# Fitting a nanobody to the protein component of ribonuclease P

How does a binder grip a surface where greasy side chains sit among lysines and arginines? Nonpolar groups favor burial, while charged groups need water or a polar partner. This site on the bacterial ribonuclease P protein component mixes both kinds.

Target sequence: MLPRSHRLNKKQDIEKVFRFGRSVYVGNLGLRLAPNKLPVSRFTVVVSLKVSKKAVERNRLKRRLREILRQEIMPAVKNGIDGLILTQKPLLELSFDELKQQTITLFKKARLI

Starting nanobody: QVQLQESGGGLVQAGGSLRLSCAASGTIDSDSSMGWYRQAPGKERELVAGITRGGITEYADSVKGRFTISRDNAKNTVYLQMNSLKPEDTAVYYCAVLNFRYGGDIEFSEYWGQGTQVTVSS

The two are predicted to dock like this:
Amino acid sequence: MLPRSHRLNKKQDIEKVFRFGRSVYVGNLGLRLAPNKLPVSRFTVVVSLKVSKKAVERNRLKRRLREILRQEIMPAVKNGIDGLILTQKPLLELSFDELKQQTITLFKKARLI
Amino acid sequence: QVQLQESGGGLVQAGGSLRLSCAASGTIDSDSSMGWYRQAPGKERELVAGITRGGITEYADSVKGRFTISRDNAKNTVYLQMNSLKPEDTAVYYCAVLNFRYGGDIEFSEYWGQGTQVTVSS
Repeated sequence: MLPRSHRLNKKQDIEKVFRFGRSVYVGNLGLRLAPNKLPVSRFTVVVSLKVSKKAVERNRLKRRLREILRQEIMPAVKNGIDGLILTQKPLLELSFDELKQQTITLFKKARLI
Repeated sequence: QVQLQESGGGLVQAGGSLRLSCAASGTIDSDSSMGWYRQAPGKERELVAGITRGGITEYADSVKGRFTISRDNAKNTVYLQMNSLKPEDTAVYYCAVLNFRYGGDIEFSEYWGQGTQVTVSS
């Protein structure tokens, strides 16, 4: 799980990233991001009802992506960024390793690692 | 269901000014924001300026102090006053309307104009 200081969780902060951020996509995984004025980067994983109507599946995808962020992204990520991890239904069918590889590719494409 | 029409683009010398406008037709949510994005050849589309229905603004660092966004809610029109233009401002400028809903699930939609060319010569 992400440390508390790296969690983007306030509605107004999330809305600013959605409205004013730039987007990068790799397959069914997206990253919408904007500068913040903090010494750290903060992230939230978005899994809507369009991805799955089953809370168990949505929560599993959120946990997998948060673990990948913690393991692979946070140690190397550029600071000062707020980001939304955007998801689509086909991600539910990926292995953990496939999801991890797509996440790493996404952050490299965004030039954050 | 939302249609956007940009105007005001063109060719201008460095140091000059342009005013872009974008009229939106159709139904716009009360929580919508409007904004201007730009895309230079070979680059990603980036935010220039945005404004909420309540008048809260955001600007890219590269345009702060030179560009001003404003909004006429009665006409569903957003304006971008661009002063002290530089060759680096050359791009296609796109108007956008962004709808955002926050709740148990995050939902959003985006509507984009066709773009208007701004060219700043040295």

Every structure and outcome here is computed, not measured. Nanobody numbering runs sequentially along the chain. A script picks the mutations, and each trial modifies the best design so far, called the parent.

## Trial 1: F108Y

The binder's F108, in CDR3, rests against target F18 and L86. Which way does binding move with F108Y?

Prediction: upward. Y108 keeps those contacts, adds target V46 and hydrogen-bonds to K50 through its backbone. The gain may reflect better loop seating more than the hydroxyl itself. This variant becomes the parent.

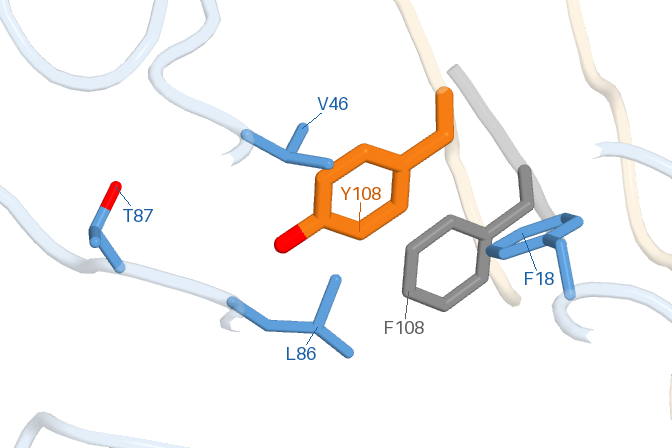
F108Y near target F18, V46 and L86, with the old side chain gray, the new one orange and target residues blue. Here and below, any dashes link polar atoms that lie close in one sampled model; the description keeps to bonds found in a majority of the models.

## Trial 2: L98Y and E107Y

In CDR3, L98 contacts target F18 and R19, while E107 lies against S48 and L49 and hydrogen-bonds to the L49 backbone. Is L98Y with E107Y bad news for binding?

Prediction: no, it's neutral news. Y98 keeps F18 and trades R19 for R32, while Y107 only grazes K50. Gains and losses may cancel. The parent stays.

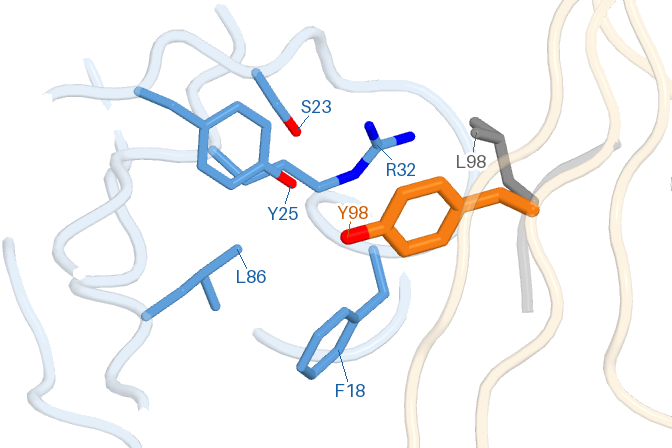
L98Y near target F18 and R32, with the old binder overlaid on the new pose.

## Trial 3: M34T and T52I

Neither M34 in CDR1 nor T52 in CDR2 has a steady target contact. Were the binder to carry M34T and T52I, how would it fare?

Prediction: likely better than the parent. The pose shifts, I52 settles against target K16, R19 and F20, and T34 brushes R19. Isoleucine plausibly suits the aromatic ring and the hydrocarbon stems of the basic residues, though neither mutation is tested alone. Both carry forward.

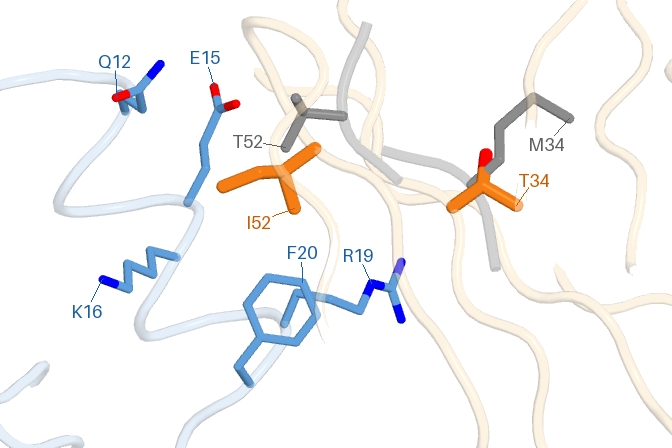
T52I and M34T near target K16, R19 and F20, with the old binder overlaid on the new pose.

## Trial 4: Y102T

Y102 in CDR3 lies against target K11 and E15 and hydrogen-bonds to E15. I need a binder at least as good as the parent. Does Y102T clear that bar?

Prediction: no, it falls far short. T102 retains only K11, and the pose shifts. Threonine has a hydroxyl but probably lacks the reach and broad face of tyrosine.

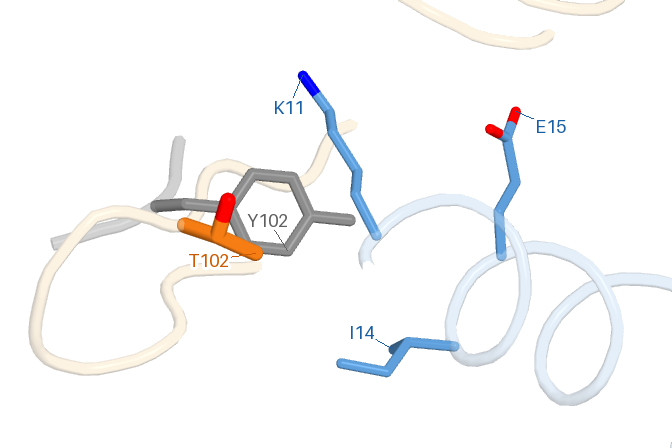
Y102T beside target K11, I14 and E15.

## Trial 5: D31R and Y108D

D31 in CDR1 skims target E15, and Y108 leans on F18. Where do D31R and Y108D send binding?

Prediction: sharply downward. R31 finds no steady partner, and D108 gives up F18 for a hydrogen bond to S48. Replacing a ring with a charge beside a nonpolar patch looks costly, but D31R may contribute too.

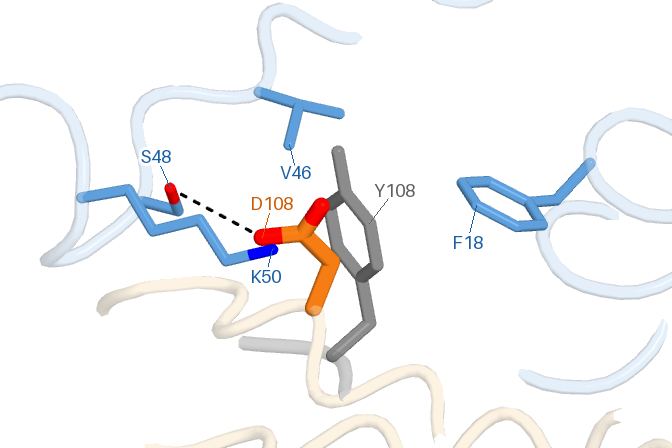
Y108D near target F18, V46, S48 and K50.

## Trial 6: S33I

S33 in CDR1 hydrogen-bonds to target R19 through both backbone and side chain. Does S33I spell trouble?

Prediction: yes, binding suffers badly. I33 touches R19 without those bonds, and the shifted pose separates binder I52 from target K16 and F20. A nonpolar branch seems a poor substitute for a small polar group here.

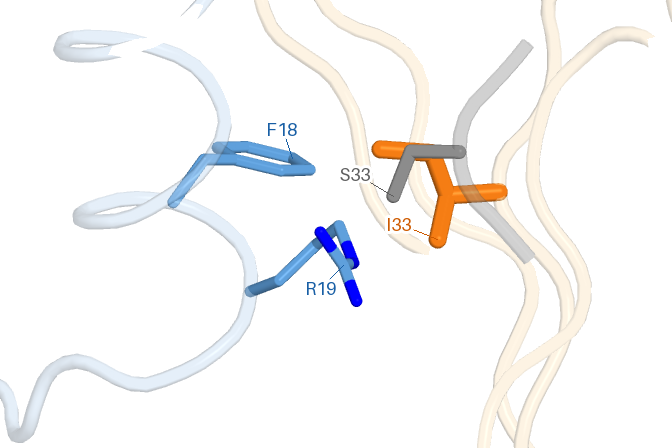
S33I beside target F18 and R19.

## Trial 7: G50E

G50 in CDR2 makes glancing contact with target F20. How would a binder carrying G50E compare with the parent?

Prediction: likely far worse. No reliable pose emerges, so contacts cannot explain the result. Glutamate might seem a good match for nearby target R19, but there may be no room for it.

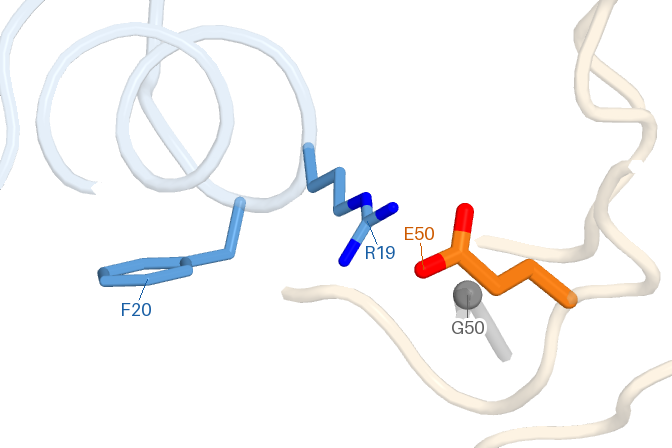
G50E near target R19 and F20.

## Trial 8: G50L

Leucine offers a nonpolar option for the same glycine beside target F20. Does G50L at least match the parent?

Prediction: no, it misses by a wide margin. L50 meets target R19, but the pose shifts and binder S33 and Y37 lose their original bonds to that arginine. With charged and nonpolar replacements both faring poorly, size is the likely problem.

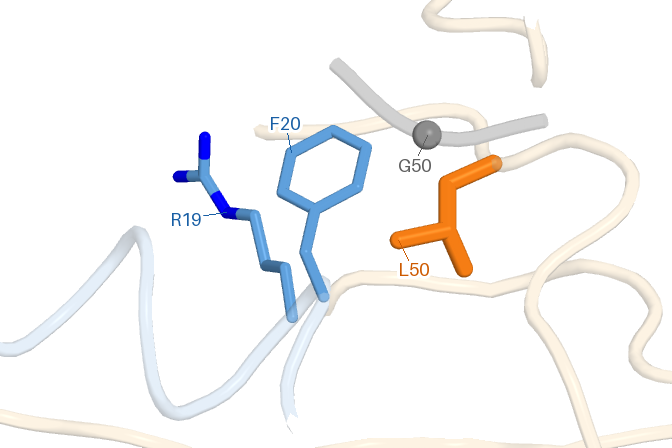
G50L near target R19 and F20.

## Trial 9: I106S

I106 in CDR3 nestles against target I14 and V46. In which direction does I106S move binding?

Prediction: steeply down. S106 only skims the target from V46 to L49, and binder F100 picks up I14 and V46 in a shifted pose. Serine is probably too small and polar to cover this hydrophobic patch.

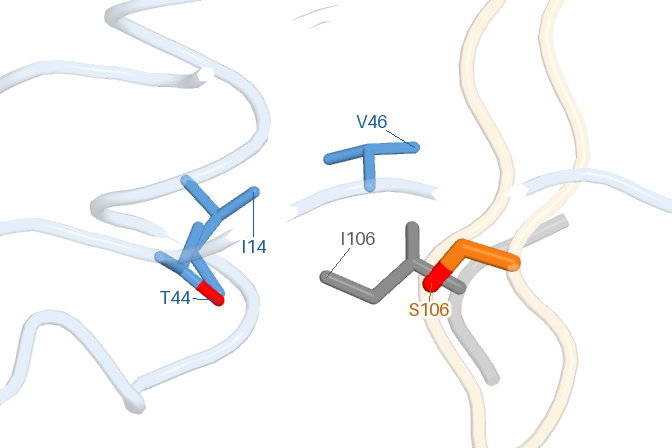
I106S near target I14, T44 and V46.

## Trial 10: S33G

Glycine strips the side chain from S33, a hydrogen-bond partner of target R19. Is S33G bad news?

Prediction: yes, binding suffers, though less than with isoleucine. G33 makes only faint contact with R19, and the pose shifts. Removing the hydroxyl appears costly even without added bulk.

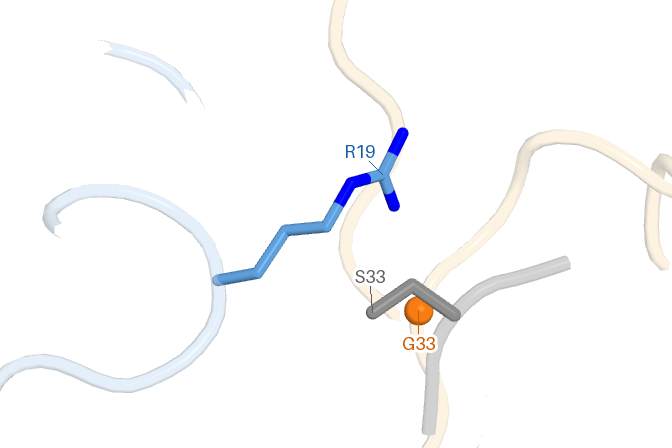
S33G beside target R19, with the old binder overlaid on the new pose.

## Trial 11: G35Q

G35 in CDR1 just brushes target R19. If the binder carried G35Q, how would it do?

Prediction: likely much worse than the parent. Q35 presses against R19, the pose shifts, and the arginine's original bonds to binder S33 and Y37 give way. The added side chain may take space that R19 needs.

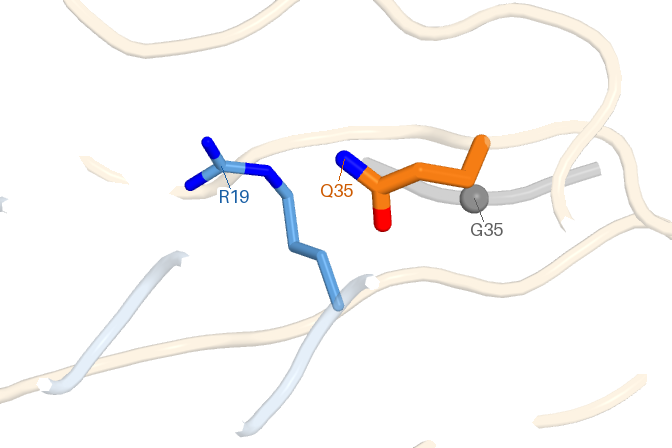
G35Q beside target R19.

## Trial 12: G35A and F100S

G35 borders target R19, while F100 in CDR3 lies across E15 and F18. Does G35A with F100S meet the parent's standard?

Prediction: no, it falls well below. The model finds no dependable pose. Crowding near R19, loss of the aromatic ring, or both could be responsible.

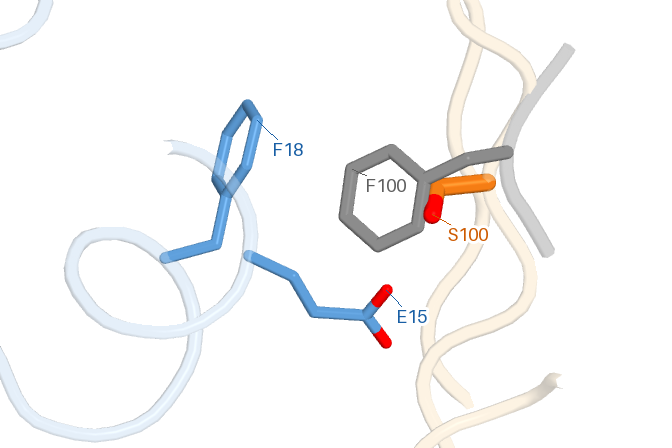
F100S near target E15 and F18.

## Trial 13: S33M and I52V

S33 hydrogen-bonds to target R19, and I52 spans K16, R19 and F20. Which way does binding go with S33M and I52V?

Prediction: far downward. In a shifted pose, M33 touches R19 without hydrogen bonding, and the shorter V52 merely grazes it. Both plausibly loosen the fit around the arginine, but their shares are unknown.

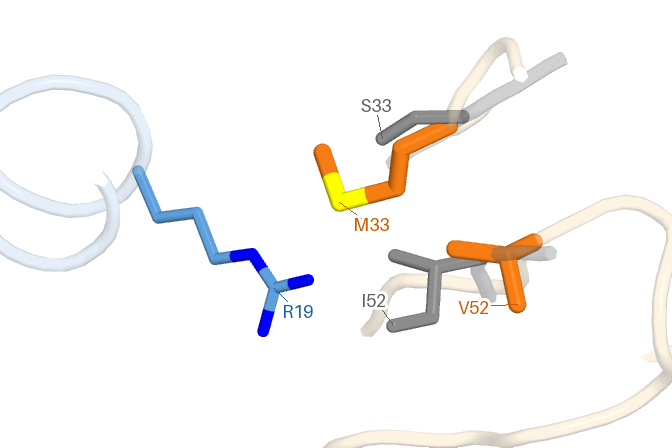
S33M and I52V near target R19, with the old binder overlaid on the new pose.

## Trial 14: G50L and F100L

G50 sits at the edge of target F20, and F100 covers E15 and F18. Do G50L and F100L hurt?

Prediction: yes, severely. L50 contacts R19 and F20, and L100 contacts I14, E15 and F18, yet the pose shifts and hydrogen bonds to R19 disappear. G50L is very damaging alone, so this says little about F100L.

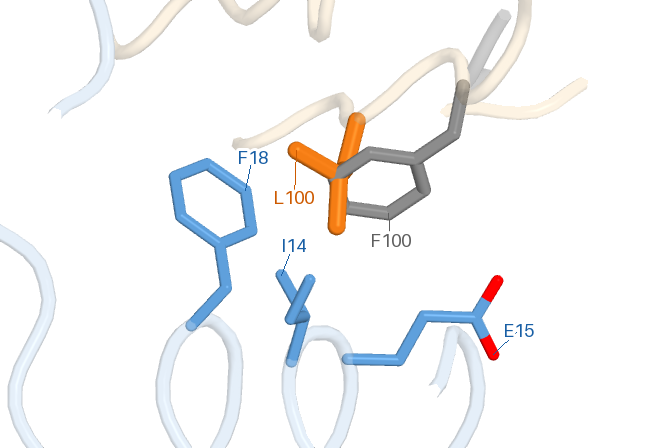
F100L near target I14, E15 and F18.

## Trial 15: Y102I

Y102 contacts target K11 and hydrogen-bonds to E15. How would a Y102I binder fare against the parent?

Prediction: likely far worse. I102 touches K11 and I14 but loses E15. Neither threonine's hydroxyl nor isoleucine's nonpolar bulk suffices, suggesting that this position benefits from a long ring with a polar tip.

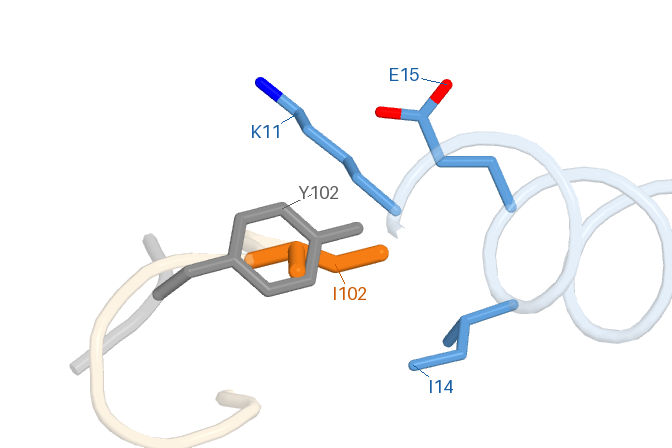
Y102I beside target K11, I14 and E15.

## Trial 16: L98F and Y108F

L98 touches target F18 and R19, and Y108 also meets F18. Is a variant with L98F and the reversion Y108F at least the parent's equal?

Prediction: no, far from it. There is no trustworthy pose to explain why. The reversion undoes an earlier gain, and F98 might add crowding, although tyrosine there is tolerated alongside E107Y in an earlier parent.

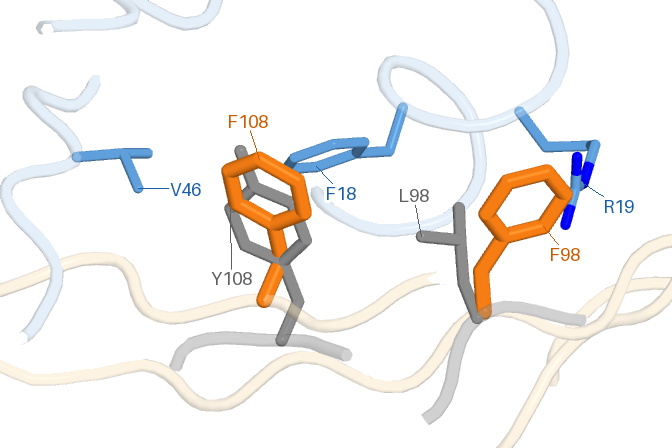
L98F and Y108F near target F18, R19 and V46, with the variant overlaid on the earlier design's pose.

## Trial 17: E110W

E110 in CDR3 forms a salt bridge with target R32 in the starting design but has no steady contact in the parent. Where does E110W take binding?

Prediction: upward. W110 lies against target F18, probably burying more nonpolar surface. The pose shifts: binder S33 loses its bonds to target R19, while Y37 bonds to that residue's backbone and E58 forms a salt bridge with it. Arginine can apparently be satisfied in different ways. This variant becomes the parent.

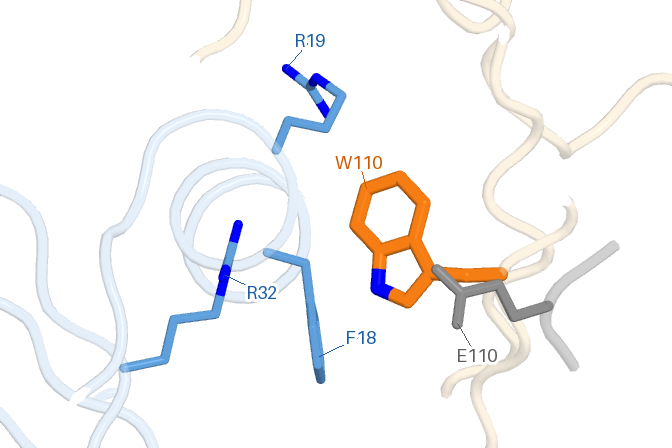
E110W near target F18, R19 and R32.

## Trial 18: F100Y and Y108G

F100 now spans target K11, I14, E15 and F18. Y108 contacts F18 and V46, and its backbone bonds to K50. Is F100Y with Y108G bad news?

Prediction: yes, binding suffers greatly. No convincing pose forms. Losing the ring at 108 is a plausible cause, but the extra hydroxyl at 100 cannot be ruled out.

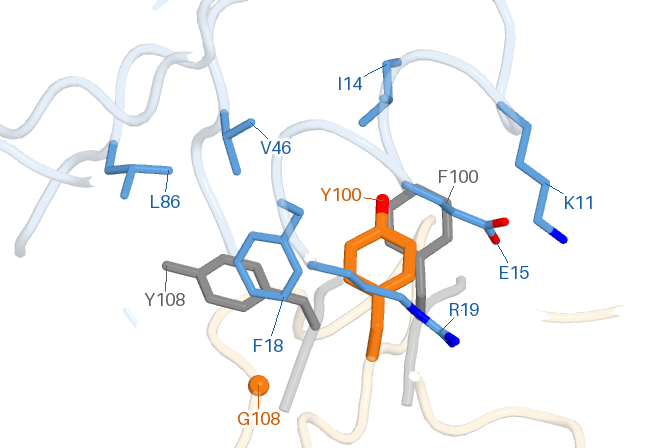
F100Y and Y108G near target K11, I14, E15, F18 and V46.

## The best design

The trial 17 variant, carrying M34T, T52I, F108Y and E110W, is best overall. It is predicted to bind far better than the starting nanobody, with a confidently modelled interface.

Final sequence: QVQLQESGGGLVQAGGSLRLSCAASGTIDSDSSTGWYRQAPGKERELVAGIIRGGITEYADSVKGRFTISRDNAKNTVYLQMNSLKPEDTAVYYCAVLNFRYGGDIEYSWYWGQGTQVTVSS

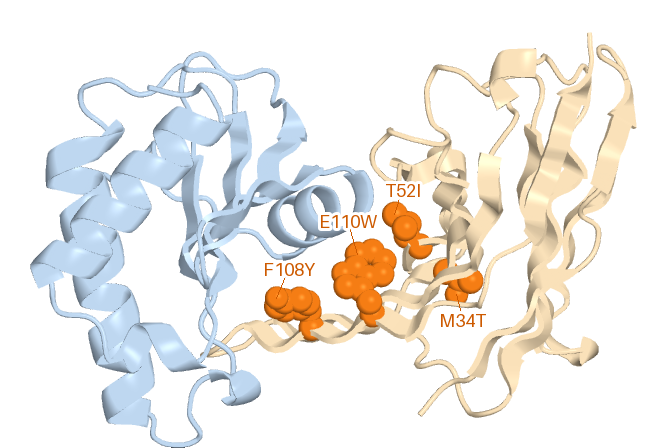
The final complex, with the target pale blue, the binder pale orange and side chains that differ from the start as orange spheres.

## What this target wants

The predictions favor broad nonpolar coverage of target I14, F18 and V46. Binder I106, Y108 and W110 supply it, together with F100, which is never tested alone. Tyrosine at 102 suits the neighboring helix surface at target K11 and I14.

Around target R19 and F20, the predictions favor a close fit: glycine at binder positions 35 and 50, serine at 33, and I52 paired with T34. Binder L47 covers F20, while Y37 and E58 give R19 polar partners.

Other acidic residues complete the modelled interface. Binder E46 pairs with target R22, D105 pairs with R58 and K62, and E107 bonds to the L49 backbone, though no trial isolates their value.

The predictions argue against adding bulk near R19, shrinking the hydrophobic CDR3 side chains, or introducing an acid simply because a basic residue is nearby.